Side-chain substitutions in a minibinder against an adenylate kinase isoenzyme 6 homolog

The starting design was a 70-residue, three-helix minibinder set against the adenylate kinase isoenzyme 6 homolog from Attini. All structures and binding outcomes here were computed, not measured.

Target sequence: MNTRRSLPNILLCGPPGVGKSTLANLLEEDTELNWIDVNKVAIDSGCVSEYDEELQCSIFDGNTLVKLMEDWMKKGGQIVDYRTADLFPPSWFDAVFVLKANNATLDDRLHKRWKTERKTKNKPDNNLGAEIFVIVIHETQESFNPEIVYELTNNVPEDMPINVDRILEWMEEWIKDNM

Starting design: QPPASQHTRDVLERQLRSQLGALGPISREEDRLIKKLMRAIAKKGLSLSQAEDVVEQFFEVLVERRKAAQ

Predicted complex (target, then binder):
Amino acid sequence: MNTRRSLPNILLCGPPGVGKSTLANLLEEDTELNWIDVNKVAIDSGCVSEYDEELQCSIFDGNTLVKLMEDWMKKGGQIVDYRTADLFPPSWFDAVFVLKANNATLDDRLHKRWKTERKTKNKPDNNLGAEIFVIVIHETQESFNPEIVYELTNNVPEDMPINVDRILEWMEEWIKDNM
Amino acid sequence: QPPASQHTRDVLERQLRSQLGALGPISREEDRLIKKLMRAIAKKGLSLSQAEDVVEQFFEVLVERRKAAQ
């Protein structure tokens, strides 16, 4: 039997600044898919995080967050936007898109996000960005069937419409196969 | 969720230090706080997702502390 979902669930993952939220927003605008910003969900719920006195920060409970999302994921048609894939049941997703960008691009985007100025003239270490991508892809491949894991590069503005088109093409074929 | 590996934690620490260092030299106090954070992450067995979230929260705190000191 084919899946009972009429629209696919997809995961967009990768490090902060890679462009996940921008891509999710564009896909939501162009499709019937619904964007789930997992960080926002965790914050707005108010009940998935507990303050840890030693770390002096909040630690979210992954099991509680997963339980909160279960009904949405059963409906299908969700774009889940999160930095990693290892939190989620693999059965939730029909495809996983891992976004990649060089370290200089990530650093520039994070500066704009935090409204801070760079005070050093040294370039960010591009090897670190590659190490971060390897960690994310490795965790994804341990959790998911490699055949549904896709890599998307997002270094220049022209990459975004290409990435949108690749996901739309994938979704069109998925819908045909699951009709 | 399995705890983040030592390799994963090392990469997260380097990411934090790289991002802070790009905004200005890391002080001795900040260095000690980062080491304390990474030890606590390891001791508590945080997963990759949890560790990344905690590191991001910590980065925000340090940036705000730098701004307040200016």

Helix 3 of the binder supplied much of the interface. Its Glu52, Asp53 and Glu56 formed salt bridges with target Arg83, its Ser49 hydrogen-bonded to target Thr84 and Asp86, and its Phe59 and Glu60 rested against target Trp114. On helix 1, Val11 met target Ile132 and Ile135, while Arg14 paired with target Glu131. Helix 2 turned its lysines toward target Asp52 and Glu54.

Each design was compared with the best so far, called the reference. Residues belong to the binder unless marked as the target's.

1. Lysine in place of Pro2 likely made no change to predicted binding. The proline, in the N-terminal loop, had no lasting contact, whereas the lysine formed a salt bridge with target Glu142. A charge pair on a flexible end may earn little, because water competes for both partners. The starting design remained the reference.

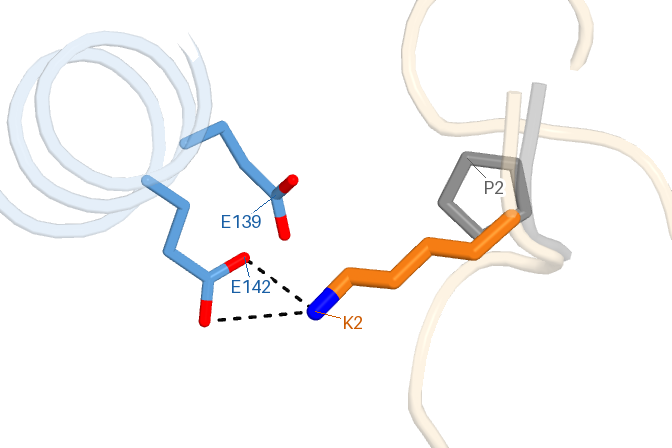
Lysine in place of Pro2, with the old side chain gray, the new one orange, and target Glu139 and Glu142 blue. Only one of the repeated predictions is pictured each time, with dashes for its possible hydrogen bonds; the discussion ignores those that don't recur across predictions.

2. With threonine in place of both Asp53 and Glu56, predicted binding worsened. Both helix 3 acids had paired with target Arg83, and Asp53 also lay against target Phe60. The altered binder could not be placed reliably, so its contacts are unknown. Lost charge pairing and threonine's modest fit to helices are both plausible causes. Neither substitution was kept.

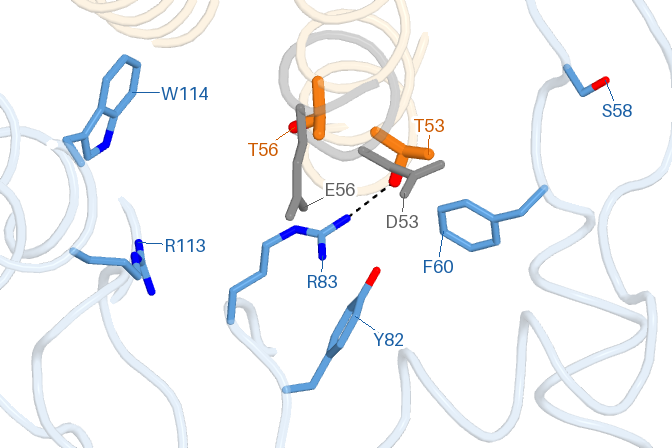
Threonine in place of Asp53 and Glu56, with target Phe60, Tyr82, Arg83 and Trp114.

3. With arginine in place of Lys67, the modelled complex was more stable. Near the end of helix 3, the lysine had only grazed target Trp114 and Thr116. The arginine lay against that tryptophan and hydrogen-bonded to its backbone. Its flat guanidinium group can both cover a surface and donate hydrogen bonds, which probably explains the gain. This design became the reference.

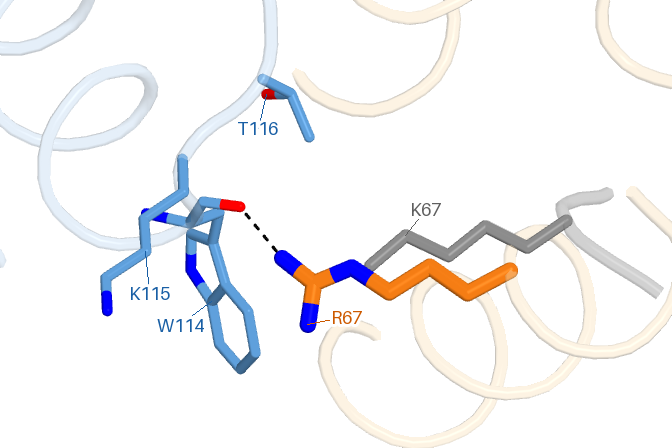
Arginine in place of Lys67, with target Trp114, Lys115 and Thr116.

4. Built into the reference, alanine in place of Gly21 and leucine in place of Ala40 greatly tightened predicted binding. On helix 1, position 21 gave up a faint contact with target Thr120. On helix 2, Ala40 had no persistent contact in the reference, and the leucine just reached target Asp52 and Leu55. These contacts hardly explain so large a gain. Alanine may have steadied its helix, but neither substitution was tested alone. Both were carried forward.

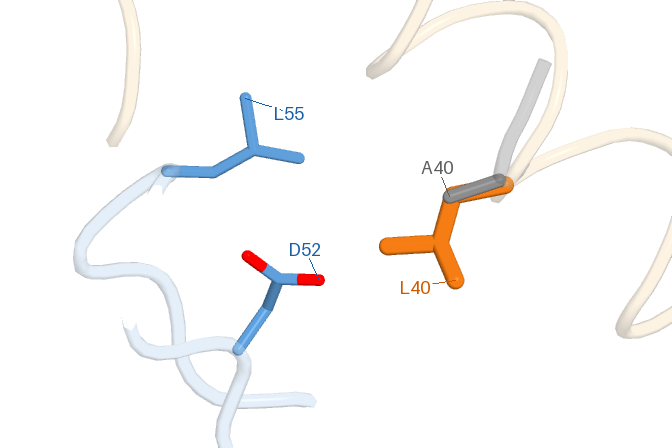
Leucine in place of Ala40, with target Asp52 and Leu55.

5. Given asparagine in place of Asp53 and tyrosine in place of Phe59, the binder was expected to bind about as tightly as the reference. Asn53 stayed against target Phe60 but lacked the salt bridge to target Arg83. Tyr59 met target Trp114, which Phe59 no longer touched consistently. Either both effects were small or they offset each other, and the reference stood.

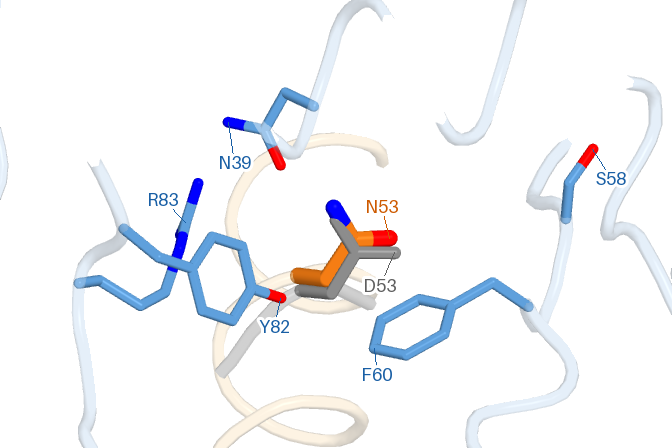
Asparagine in place of Asp53, with target Phe60, Tyr82 and Arg83.

6. Proline in place of Gly24 and glutamate in place of Phe58 likely meant worse binding, by the prediction. The binder shifted to a different pose, and loop position 24 traded a light touch on target Lys119 for contact with target Phe133. On helix 3, Phe58 had covered target Leu55 and Cys57, but the glutamate found no regular partner. A charge probably suits that nonpolar patch poorly, though proline may also have reshaped the loop. Both were dropped.

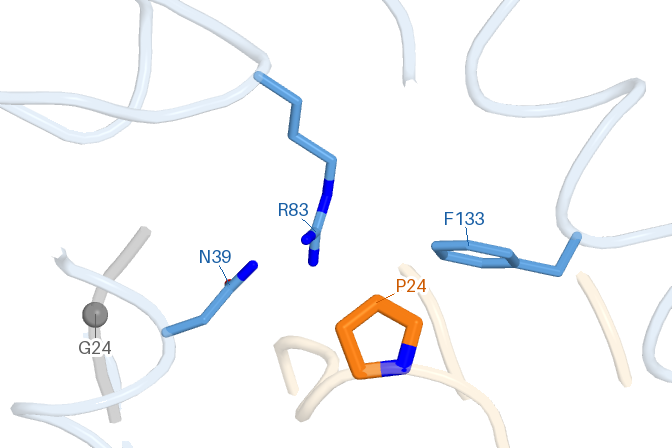
Proline in place of Gly24, with the old binder laid onto the new pose and target Asn39, Arg83 and Phe133 drawn.

7. With tyrosine in place of Phe59 as the only substitution, predicted binding held. The tyrosine again reached target Trp114 where phenylalanine had no firm contact, and Gln1 newly met target Asp86. Added contact evidently need not improve a design. This result also suggests that Asn53 had cost little in design 5. The reference was unchanged.

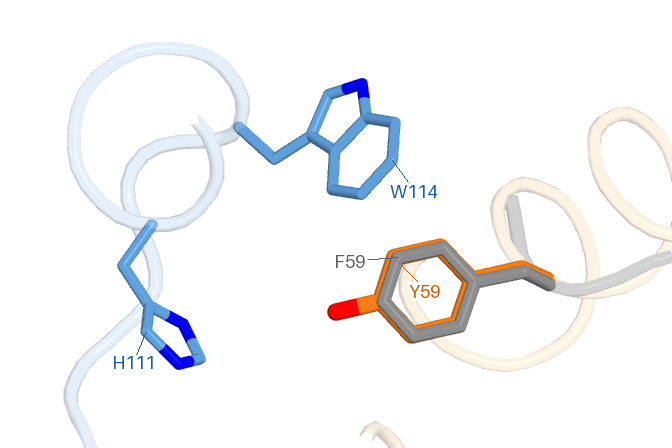
Tyrosine in place of Phe59, with target His111 and Trp114.

8. With isoleucine in place of Glu60 and leucine in place of Arg65, the modelled complex was far less stable. Glu60 had leaned on target Trp114, while Arg65 had hydrogen-bonded to target Gln56 and the backbone of target Glu54. Neither new helix 3 side chain engaged the target, and neither can form hydrogen bonds. Glu29, Arg32 and Leu33 on helix 2 also left target Glu54. Gains elsewhere, including a salt bridge from Arg14 to target Asp125, apparently did not compensate, and the pair was discarded.

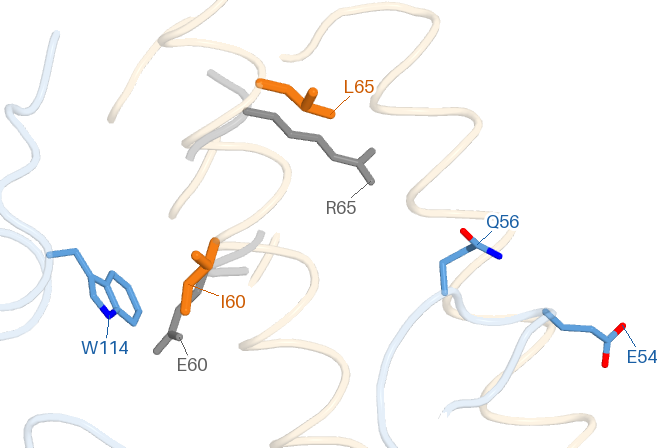
Leucine in place of Arg65 and isoleucine in place of Glu60, with target Glu54, Gln56 and Trp114.

9. Introduced into the reference, tyrosine in place of Glu56 loosened predicted binding. The ring lay against target Pro16 and Arg83, but the salt bridge to that arginine was gone, and Thr8 lost contact with target Ile135. This single substitution suggests that charge pairing is worth more here than aromatic bulk, in keeping with design 2. Glu56 stayed.

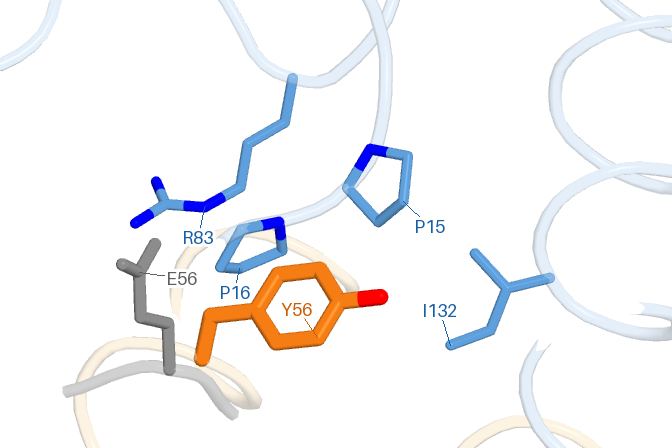
Tyrosine in place of Glu56, with target Pro15, Pro16, Arg83 and Ile132.

10. Given serine in place of Glu52 and tyrosine in place of Phe59, the binder was expected to bind more tightly. Ser52 still touched target Arg83, though without a salt bridge. As before, Tyr59 met target Trp114 and Gln1 met target Asp86. Since tyrosine alone had been neutral, the gain points to serine, by itself or together with tyrosine. With Asp53 and Glu56 already paired to the same arginine, removing Glu52 may have eased a crowding of negative charge. This design became the reference.

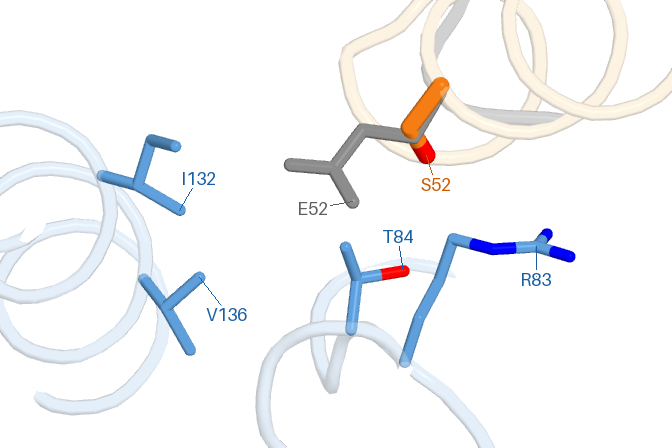
Serine in place of Glu52, with target Arg83, Thr84, Ile132 and Val136.

11. For methionine in place of Leu37 and serine in place of Val63, the prediction was much worse binding. Leu37 on helix 2 had sat against target Leu55, which methionine only brushed. On helix 3, position 63 lost its marginal contact with target Thr116. Glu29, Arg32 and Leu33 again parted from target Glu54, although Leu40 now reached it. Flexible methionine may have fitted less snugly, or serine may have weakened the helical bundle. Neither was retained.

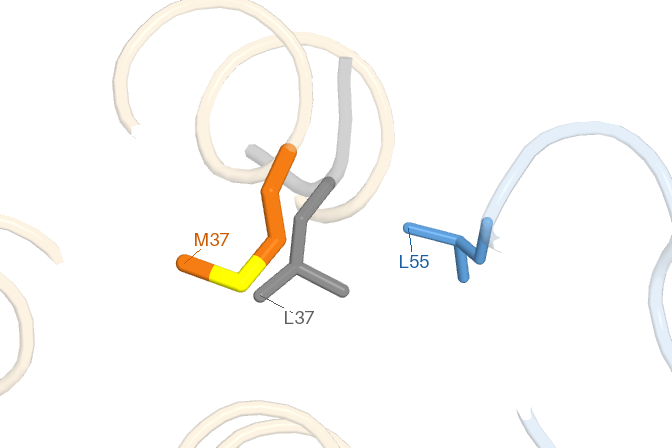
Methionine in place of Leu37, with target Leu55.

12. With valine in place of Leu23 and glutamate in place of Arg65, predicted binding worsened sharply. At the end of helix 1, the shorter valine kept target Thr116 but lost target His111. Glu65 made none of the arginine's hydrogen bonds, and its charge may have been unwelcome near target Glu54. That target residue lost the same helix 2 neighbours while gaining Leu40 and Lys43. The reference stood.

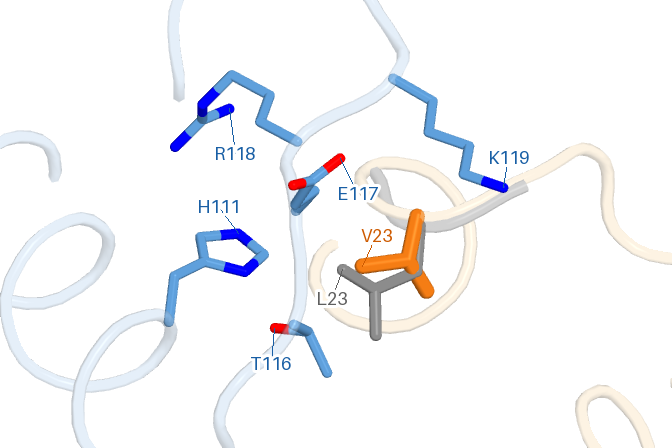
Valine in place of Leu23, with target His111 and Thr116 through Lys119.

13. With phenylalanine in place of Leu40 and tyrosine in place of Phe58, the computed complex was much less stable. Phe40 pressed against target Asp52, Leu55 and Ile59, which leucine had only skimmed, and Tyr58 kept the contacts with target Leu55 and Cys57. These local contacts do not explain the loss. Glu29, Arg32 and Leu33 once more left target Glu54, so the added bulk may have displaced helix 2. The design was set aside.

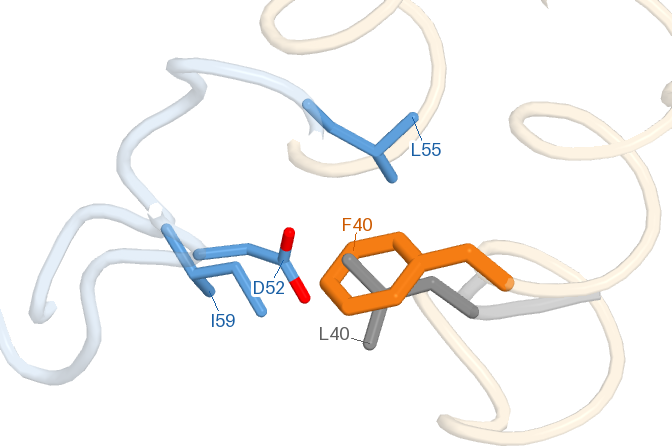
Phenylalanine in place of Leu40, with target Asp52, Leu55 and Ile59.

14. Engineered into the reference, leucine in place of Phe58 and glutamate in place of Arg65 greatly loosened predicted binding. The smaller leucine no longer held target Leu55 and Cys57, and the hydrogen bonds from position 65 to target Glu54 and Gln56 disappeared. Helix 2 lost the same contacts as in design 13, while Leu40 gained some. Both substitutions withdrew from one stretch of the target, so either could have contributed. Neither was kept.

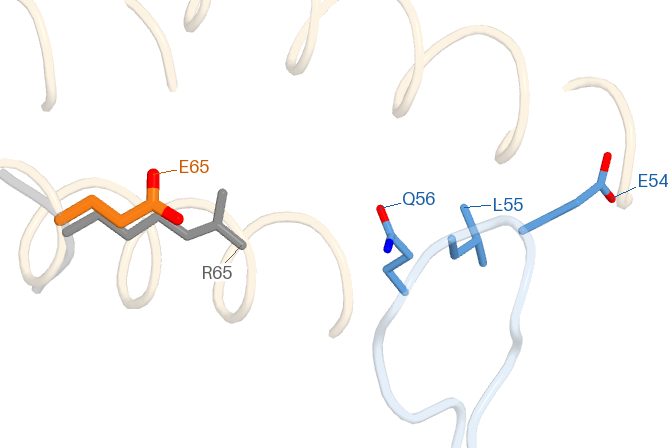
Glutamate in place of Arg65, with target Glu54, Leu55 and Gln56.

15. Given valine in place of Gln15 and asparagine in place of Ser47, the binder was expected to bind less tightly. Gln15 had spanned target Leu128 and Ile132, whereas valine met target Glu131. Nearby, Arg14 lost its salt bridge and Thr8 and Val11 lost contacts, while Leu12 and Gln19 gained others. Loop position 47 stayed at the fringe of target Asp86 and now grazed target Leu87. The short, branched valine may have reseated helix 1, but it was not tested alone. Both were dropped.

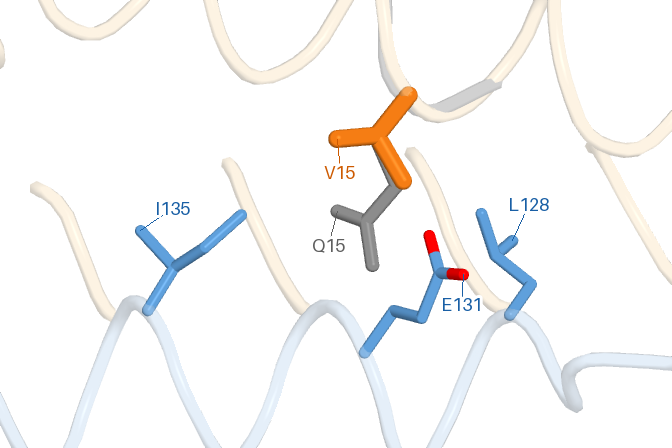
Valine in place of Gln15, with the old binder laid onto the new pose and target Leu128, Glu131 and Ile135 drawn.

16. Glutamate in place of both Ala22 and Lys43 likely weakened binding in the model. Position 22 on helix 1 kept its backbone hydrogen bond to target Lys119 but now put a negative charge near target Asp107. Position 43 on helix 2 had no stable contact before or after. Repulsion is a plausible cause, though the charge reversal at 43 could also have mattered. The reference was unchanged.

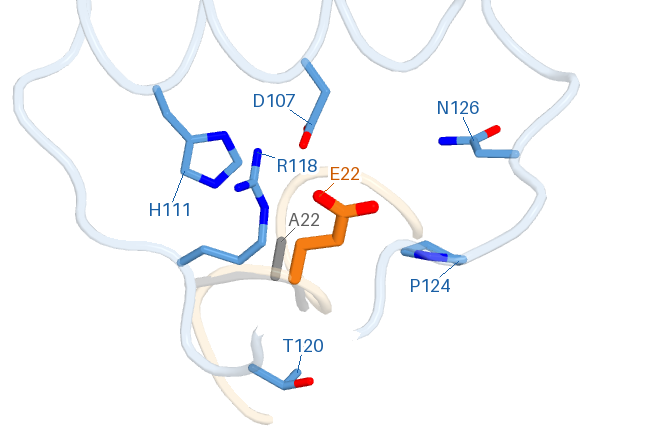
Glutamate in place of Ala22, with target Asp107, His111, Arg118 and Thr120.

Design 10 was the best overall, with a confidently modelled interface and far better predicted binding than the start. It carried alanine in place of Gly21, leucine in place of Ala40, serine in place of Glu52, tyrosine in place of Phe59 and arginine in place of Lys67.

Final design: QPPASQHTRDVLERQLRSQLAALGPISREEDRLIKKLMRLIAKKGLSLSQASDVVEQFYEVLVERRRAAQ

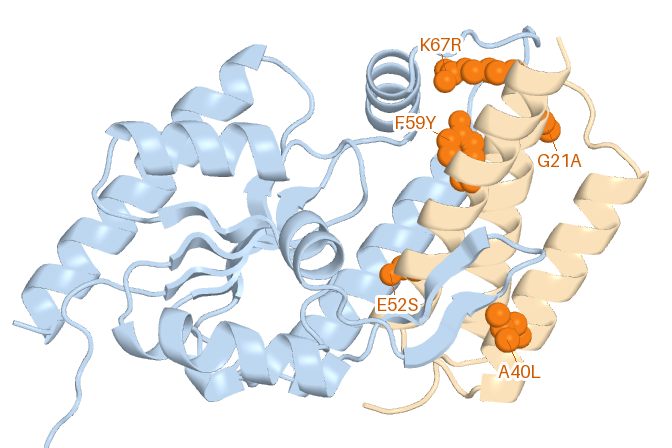
The whole final complex, with the target pale blue, the binder pale orange and the side chains that differ from the start as orange spheres.

The predictions favor a binder anchored by helix 3. Facing target Arg83, they favor glutamate at 56 and, alongside Tyr59, a small neutral serine at 52, while 53 appears to accept aspartate or asparagine. At target Trp114, they favor arginine at 67. Around target Glu54 through Cys57, they favor phenylalanine at 58, leucine at 37 and a hydrogen-bonding arginine at 65. Ala21 with Leu40 is preferred, as is keeping the longer Gln15 and Leu23 on helix 1. Apart from positions 56, 59 and 67, these preferences rest on paired substitutions.

The predictions disfavor an aromatic ring at 56 and, less certainly, acids at 22, 58 or 65 and extra bulk at 40 and 58 together. They also favor leaving helix 2 seated, since every large predicted loss came with Arg32 and Leu33 parting from target Glu54, whatever contacts were gained elsewhere.